The target is a bacterial putative inner membrane protein, possibly a single domain of it.

Target sequence: MTTPCFRYQWDAAKALANRRKHGVSFDVAVGVFRDPLALTIADPAHSETEERWITLGVVPETGLLVVVHTWAEWSENEIDVRMISARRASRREQRDYEGGDL

Starting antibody Fv, with the heavy and light chains each numbered sequentially: VH: QVQLVQSGAEVKKPGASVKVSCKASGYTFTDYYINWMRQAPGQGLEWMGWIFPSSGGTTYADKFQGRVTFTLDTSISTAYMELSRLRSDDTAVYYCARFNSSPDGIWALDIWGQGTLVTVSS VL: DVVMTQSPLSLPVTLGQPASISCRSSQSSPNPFQPNHLHWYLQKPGQSPQLLIYEVSNRFSGVPDRFSGSGSGTDFTLKISRVEAEDVGVYYCMQIINRRFTFGQGTKLEIK

This is the structural model for those sequences.
């Protein structure tokens, strides 16, 4: 048995646009997936055409982030994650995180 | 010095309630989750849930939902666990522990209280 | 429901010899985007539990380097390269899955 291999990828132009708009780099934002208290839900607005997810998690030294991303299994041990957007959580989302509800 | 100091041992009758305190010192109380565990005599550790002091947000383990309540007094950096409708099988040592979710990335229960023995007997 | 299974439950060891404790989770992380969050604790006789290893393989501050952790997926191991008298106690693995904390049943290490 092996730990799944995660590969994080994104469009460079979209990453730059996200940084200008939200002040968050995707390099930092992938840290949300290390948070053991992270909350992940399906994104119903986009799930019909591709599998999109919203992950709410803490990144050390950055704080609580909201990340929209995809998920695709290549094999049982390989997972591709494409970063779509990342931003700091709102006050409401902070309360949801602390209470464990989205 | 970072520490958690709990209230003293209690003896209770079945059907009563108990409230255990956990006073934090040496760190910013509101920055870290406080978790509660218990350990029956000769048994392993059992997680009861957590509270986040800055918001009061809680999660309770399913087994204890409806019987346990976590509360705070942030003015004295103290967390409380109250367990109601006590039964003899609630006899245990109850622990509080800090969950370190800080920038260090430890993500573990790094500081534990000394434990509080609660005995439930007729 | 996650179950953490430790093996062995009782571990008599001769001083100076190695010891190995296994911990198996009944499931991998239910969140496919998160690694396993597995930790090891030691409860010495008459004491509170203390953190030994966090996040599978990192020694907590003050923990001697004779302790090491490894593993992935559902299978994890704590090793003590040379057991000392102060290592006596009950060892617990603990995993965080879906915001819930689950302890293994414990392994009692004794000097024989």
């Amino acid at each position: 048995m092996t730990t799944p291999c995660f590969r994080y990828q994104w469009d460079a132009a979209k990453a730059l646009a996200n940084r200008r708009k939200h002040g968050v780099s995707f390099d930092v934002a992938v840290g949300v997936f290390r948070d053991p208290l992270a909350l992940t839900i399906a994104d119903p607005a986009h799930s019909e055409t591709e599998e999109r997810w919203i992950t709410l998690g803490v990144v050390p030294e950055t704080g609580l982030l909201v990340v929209v991303h995809t998920w695709a299994e290549w094999s049982e041990n390989e997972i591709d994650v494409r970063m779509i957007s990342a931003r700091r959580a709102s006050r409401r989302e902070q309360r949801d995180y602390e209470g464990g509800d989205l | 010095q970072v520490q958690l100091v709990q209230s003293g041992a209690e003896v209770k009758k079945p059907g009563a309630s108990v409230k255990v305190s956990c006073k934090a010192s040496g760190y910013t109380f509101t920055d870290y989750y406080i978790n509660w565990m218990r350990q029956a005599p000769g048994q392993g550790l059992e997680w009861m849930g957590w509270i986040f002091p800055s918001s009061g947000g809680t999660t309770y383990a399913d087994k204890f939902q409806g019987r346990v309540t976590f509360t705070l007094d942030t003015s004295i950096s103290t967390a409380y666990m109250e367990l109601s409708r006590l039964r003899s099988d609630d006899t245990a040592v109850y622990y509080c522990a800090r969950f370190n979710s800080s920038p260090d990335g430890i993500w573990a229960l790094d500081i534990w209280g000394q434990g509080t023995l609660v005995t439930v007997s007729s | 429901d996650v179950v953490m299974t430790q093996s062995p439950l009782s571990l008599p060891v001769t001083l100076g010899q190695p010891a190995s404790i296994s911990c198996r989770s009944s499931q991998s992380s239910p969140n496919p985007f998160q690694p396993n969050h597995l930790h090891w604790y030691l409860q010495k006789p008459g004491q509170s539990p203390q953190l030994l290893i966090y996040e599978v393989s990192n020694r907590f501050s003050g923990v001697p380097d004779r302790f090491s952790g490894s593993g992935s997926g559902t299978d994890f191991t704590l090793k003590i390269s040379r057991v000392e008298a102060e290592d006596v106690g009950v060892y617990y693995c603990m995993q965080i899955i879906n915001r819930r904390f689950t302890f293994g049943q414990g392994t009692k290490l004794e000097i024989k």

All structures here are modelled, and every verdict on binding is a prediction drawn from them, not a measurement.

## Trial 1: heavy F52I

The first swap is heavy F52I in CDR-H2. The starting design cannot be placed reliably on the target, so the phenylalanine has no contacts to report. The variant is a better predicted binder and becomes the parent, the design on which further swaps are made. Heavy I52 rests against target E98, and its more compact side chain may fit there more easily than a ring.

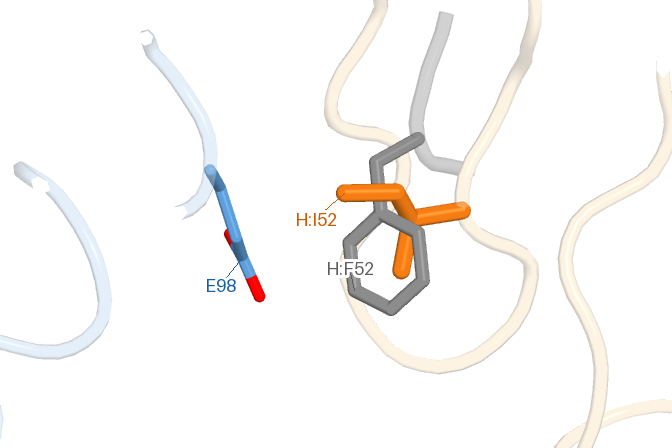
Heavy F52I beside target E98, with the old side chain in gray, the new one in orange and the target in blue. In every panel, a dashed line is a polar contact in that particular model; the text goes by what most predictions agree on, which may be fewer bonds.

## Trial 2: heavy S55R

Heavy S55R, also in CDR-H2, replaces a serine that hydrogen-bonds to target E98. The result is a poorer predicted binder, and the parent stands. Arginine forms a salt bridge with target E98 and lies against both it and Q94. The charge pairing may not repay the cost of confining a long, flexible side chain.

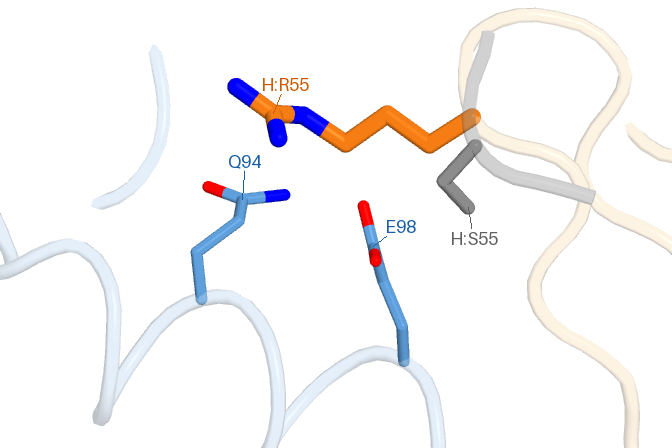
Heavy S55R with target Q94 and E98.

## Trial 3: heavy F99V

In CDR-H3, heavy F99 only grazes target P36 and L37. Heavy F99V gives a much poorer predicted binder and is dropped. The model no longer settles on a reliable arrangement of the complex. Such light contacts hardly explain the loss, though the ring may help hold CDR-H3 in shape.

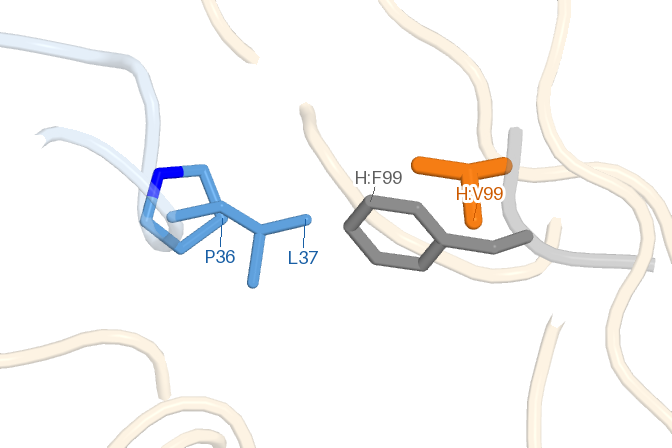
Heavy F99V with target P36 and L37.

## Trial 4: light F33Y

Light F33Y adds a hydroxyl to a CDR-L1 ring that sits among target F33, T40, W53, H69 and W71. This variant is a poorer predicted binder, so the parent is kept. Its placement on the target becomes uncertain. A plausible reason is that the hydroxyl enters a largely aromatic pocket without finding a hydrogen-bond partner.

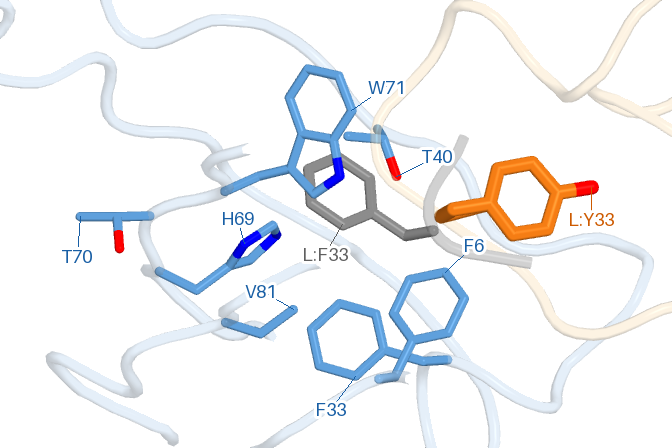
Light F33Y among target residues including F33, T40, H69 and W71.

## Trial 5: light F33W

Light F33W replaces the same phenylalanine, nestled against target F33, T40, W53, H69 and W71. The swap yields a much better predicted binder, which becomes the parent. Tryptophan meets the same target residues, while light S72 loses its contact with target T3. The broader indole probably fills the pocket more completely.

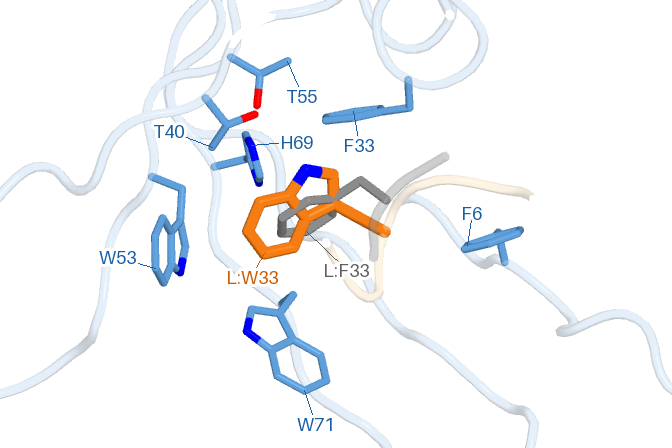
Light F33W among target residues including F33, T40, W53, H69 and W71.

## Trial 6: light P32W

Next door in CDR-L1, light P32 leans on target W71. With light P32W the design is a much poorer predicted binder, and proline stays. The new tryptophan touches target W71 and I79, and light W33 gains target F6. These added contacts do not account for the loss. Proline may be needed to set the loop's shape, or the extra bulk may disturb its neighbour's fit.

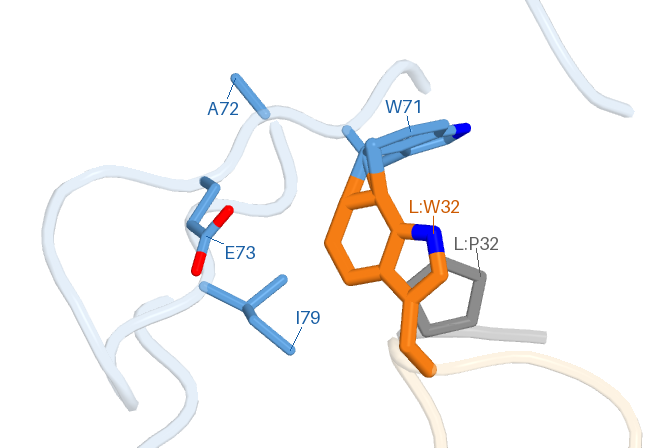
Light P32W with target W71, A72, E73 and I79.

## Trial 7: heavy Y33F

Heavy Y33F removes the hydroxyl from a CDR-H1 tyrosine that lies against target L37. A poorer predicted binder results, and the swap is set aside. Phenylalanine still meets target L37, and heavy W107 picks up target R34. The hydroxyl seems to contribute something, but the contacts do not show what.

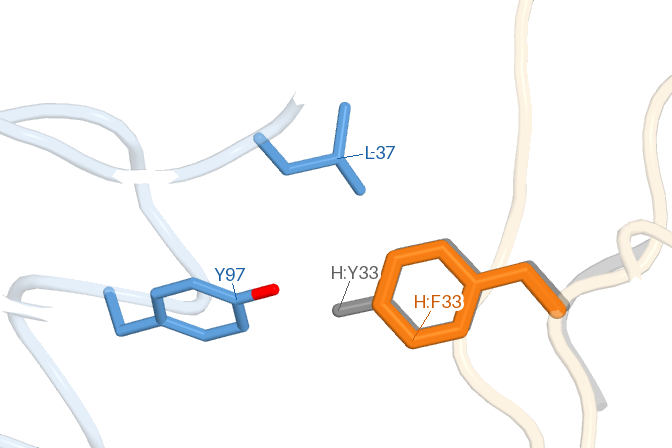
Heavy Y33F with target L37 and Y97.

## Trial 8: heavy Y33G

Heavy Y33G takes away the whole side chain that meets target L37. The variant is a much poorer predicted binder, so tyrosine remains. Glycine makes no consistent contact with the target, although heavy S55 now presses against target E98. Losing the ring likely leaves the hydrophobic leucine less covered, and glycine may also loosen the loop.

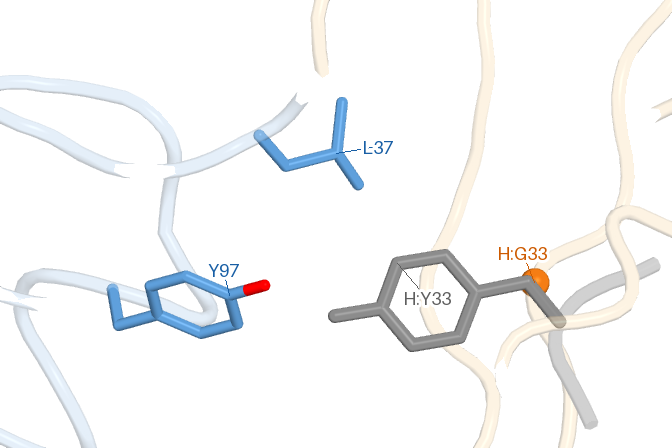
Heavy Y33G with target L37 and Y97.

## Trial 9: light R99S

Light R99S shortens a CDR-L3 arginine that hydrogen-bonds to the backbone of target L37, Y97 and E98 and lies along L37, L39 and G100. This is a much poorer predicted binder, and the parent holds. Serine only brushes target P36, L37 and G100, while heavy W107 gains target R34. Serine is probably too short to bridge the separate stretches of target backbone that arginine joins.

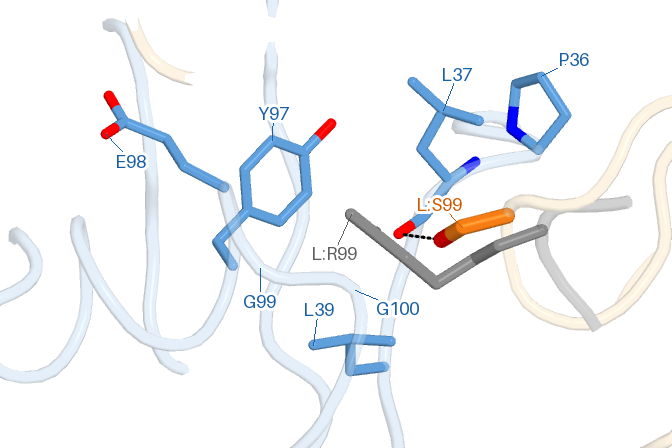
Light R99S with target P36, L37, L39 and Y97 through G100.

## Trial 10: light R99Q

Light R99Q puts a neutral amide in place of the same backbone-bonding arginine. It too gives a much poorer predicted binder and is not kept. Glutamine retains the hydrogen bonds to target L37 and Y97 and the packing against L37 and L39, and light F101 now meets target L37. The bond to target E98 and the contact with G100 are gone, which suggests that arginine's reach, and perhaps its charge, matters.

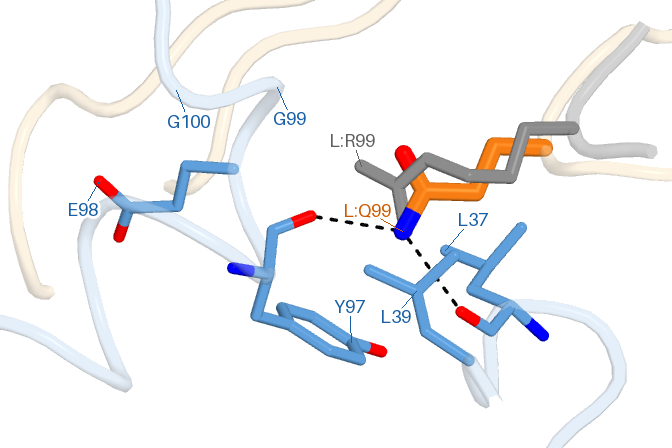
Light R99Q with target L37, L39 and Y97 through G100.

## Trial 11: light Q34L

Light Q34 in CDR-L1 makes only glancing contact with target F6, F33, D35 and A38. The light Q34L variant is a much poorer predicted binder, so glutamine stays. Leucine settles against target F33, which does not explain the drop. A polar amide may be better suited to lying beside the target loop around D35.

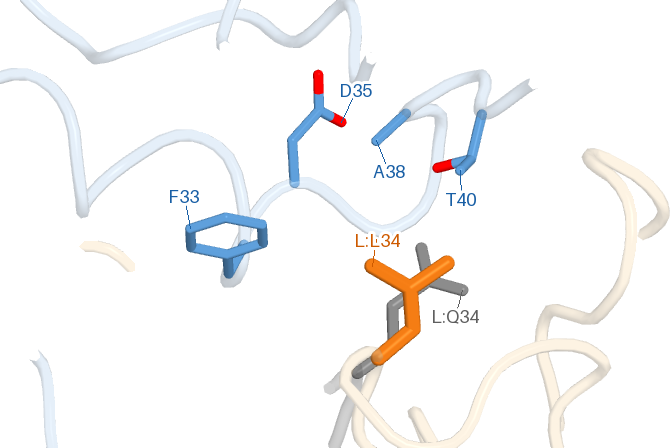
Light Q34L with target F33, D35, A38 and T40.

## Trial 12: heavy I52F

Heavy I52F restores the starting residue where isoleucine touches target E98, this time with light W33 present. The design is a much poorer predicted binder, and isoleucine is retained. Phenylalanine also touches target E98, as does heavy S55 more closely than before. Contacts alone do not separate the two side chains, but the result agrees with trial 1 in suggesting that a ring fits awkwardly here.

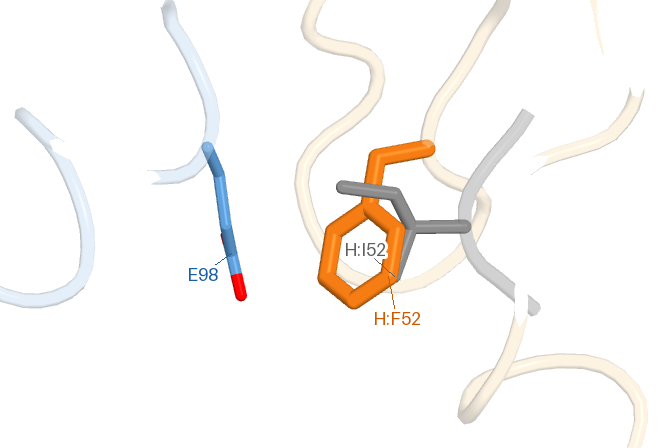
Heavy I52F with target E98.

## Trial 13: light N31Y

Light N31Y replaces a CDR-L1 asparagine that just skims target T40. The variant is a better predicted binder and takes over as the parent. Tyrosine lies against target T40 and W53, and heavy W107 gains target R34. The ring probably extends the covered surface at the edge of the pocket holding light W33.

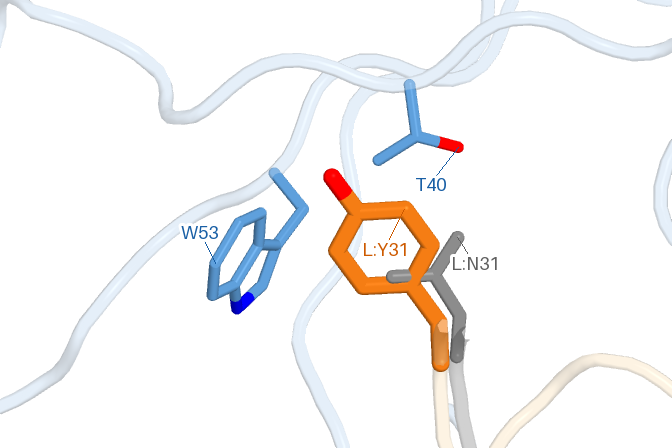
Light N31Y with target T40 and W53.

## Trial 14: light W33F

With light Y31 in place, light W33F shrinks the ring that contacts target F33, T40, W53, H69 and W71. The outcome is a poorer predicted binder, so tryptophan stays. Phenylalanine loses target W53 but keeps the rest. Elsewhere, heavy W107 gains target V58 and light H37 gains target R34, apparently without making up for a less filled pocket.

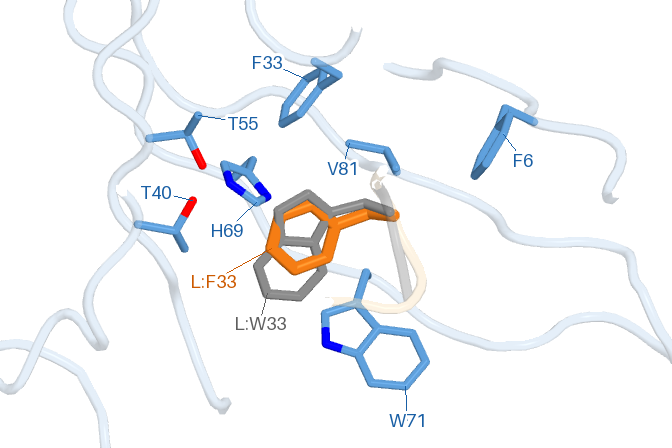
Light W33F among target residues including F33, T40, H69 and W71.

## Trial 15: light Y31T

Light Y31T trades the ring resting on target T40 and W53 for a small, branched side chain. This makes a much poorer predicted binder, and the parent is unchanged. Threonine has no lasting target contact, heavy F99 loses target P36, and light R99 loses its bond to the backbone of target E98.

In exchange, light Q34 bonds to the backbone of target D35, heavy W107 meets target V58 and light H37 meets target R34. Changes this widespread suggest that the tyrosine helps seat the whole Fv.

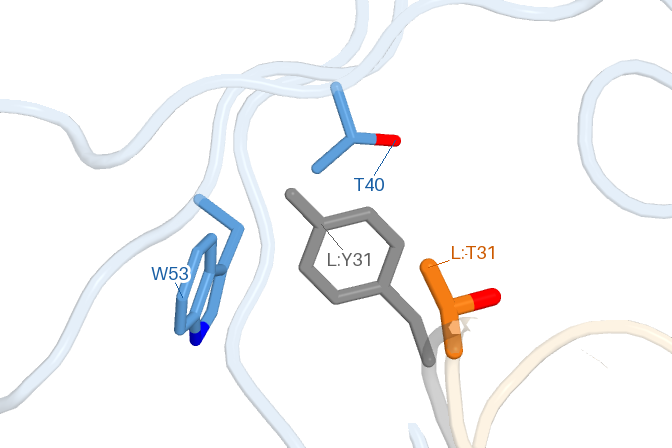
Light Y31T with target T40 and W53.

## Trial 16: light R99Y

Light R99Y replaces the arginine that links the backbone of target L37, Y97 and E98. The variant is a poorer predicted binder and is not carried forward. Tyrosine contacts target L37, L39, G99 and G100 and hydrogen-bonds to the backbone of Y97, E98 and G100, while heavy W107 gains target V58. Its reach may explain why it costs less than serine or glutamine did, but it lacks arginine's charge and the bond to target L37.

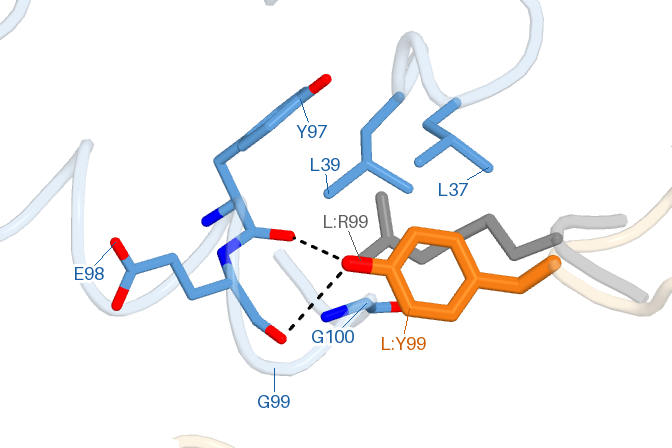
Light R99Y with target L37, L39 and Y97 through G100.

## Trial 17: heavy S55Y

Heavy S55Y puts a ring where serine hydrogen-bonds to target E98. A poorer predicted binder comes out, so serine is kept. Tyrosine touches target E98 without that bond. Heavy Y33 and the backbone of heavy G105 gain hydrogen bonds to target Y97 and R34, respectively. However, heavy I52 and light R99 lose their hold on target E98, and heavy F99 loses target L37. As with arginine, a large side chain seems to crowd this spot.

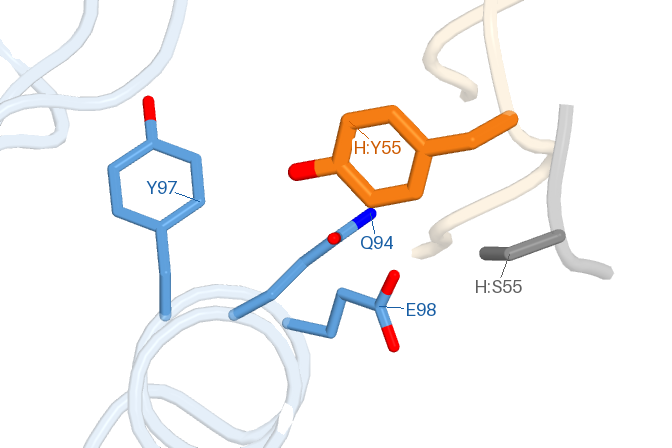
Heavy S55Y with target Q94, Y97 and E98.

## Trial 18: heavy P103F

Heavy P103F changes a CDR-H3 proline that sits against target P60 and E61. The variant is about as good a predicted binder as the parent, which stays. Phenylalanine only grazes target P60, and heavy F99 loses target P36. Since weakening these contacts changes little, the proline's packing is probably a minor contribution.

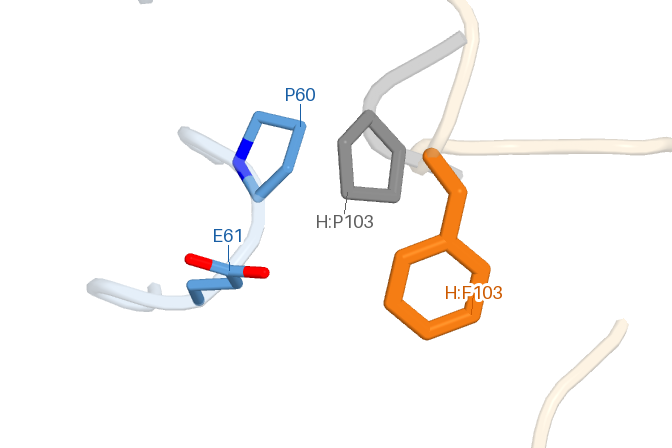
Heavy P103F with target P60 and E61.

## The best design and what the target wants

The best design comes from trial 13 and carries heavy F52I, light F33W and light N31Y. It is a much better predicted binder than the start, and its interface is modelled with confidence.

Final sequence: VH: QVQLVQSGAEVKKPGASVKVSCKASGYTFTDYYINWMRQAPGQGLEWMGWIIPSSGGTTYADKFQGRVTFTLDTSISTAYMELSRLRSDDTAVYYCARFNSSPDGIWALDIWGQGTLVTVSS VL: DVVMTQSPLSLPVTLGQPASISCRSSQSSPYPWQPNHLHWYLQKPGQSPQLLIYEVSNRFSGVPDRFSGSGSGTDFTLKISRVEAEDVGVYYCMQIINRRFTFGQGTKLEIK

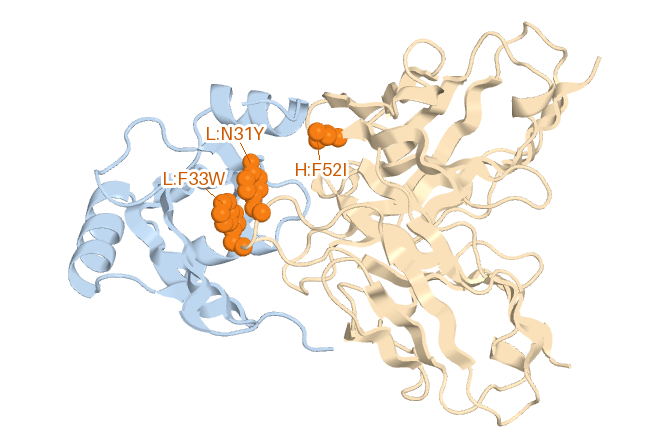
The whole final complex, with the target in pale blue, the binder in pale orange and the side chains that differ from the start as orange spheres.

The predictions favor large aromatics in CDR-L1: tryptophan at light 33, in the pocket formed by target F33, T40, W53, H69 and W71, and tyrosine at light 31, over target T40 and W53. Beside them, proline at light 32 and glutamine at light 34 are preferred to the hydrophobic replacements tried.

Around the target's P36 and L37 loop, they favor tyrosine at heavy 33 and phenylalanine at heavy 99. Heavy W50 and W107 and light H37 and I96 also line this loop, though no trial varies them. Arginine is the preferred residue at light 99, where it ties the loop to the backbone of target Y97 and E98. Near target E98, compact residues do best: isoleucine at heavy 52 and a hydrogen-bonding serine at heavy 55. Heavy 103 accepts either proline or phenylalanine.

The predictions argue against bulk at heavy 52, heavy 55 and light 32, against tyrosine at light 33, and against trimming heavy 33, heavy 99, light 31 or light 99. A new contact, even a salt bridge, does not by itself make a better predicted binder.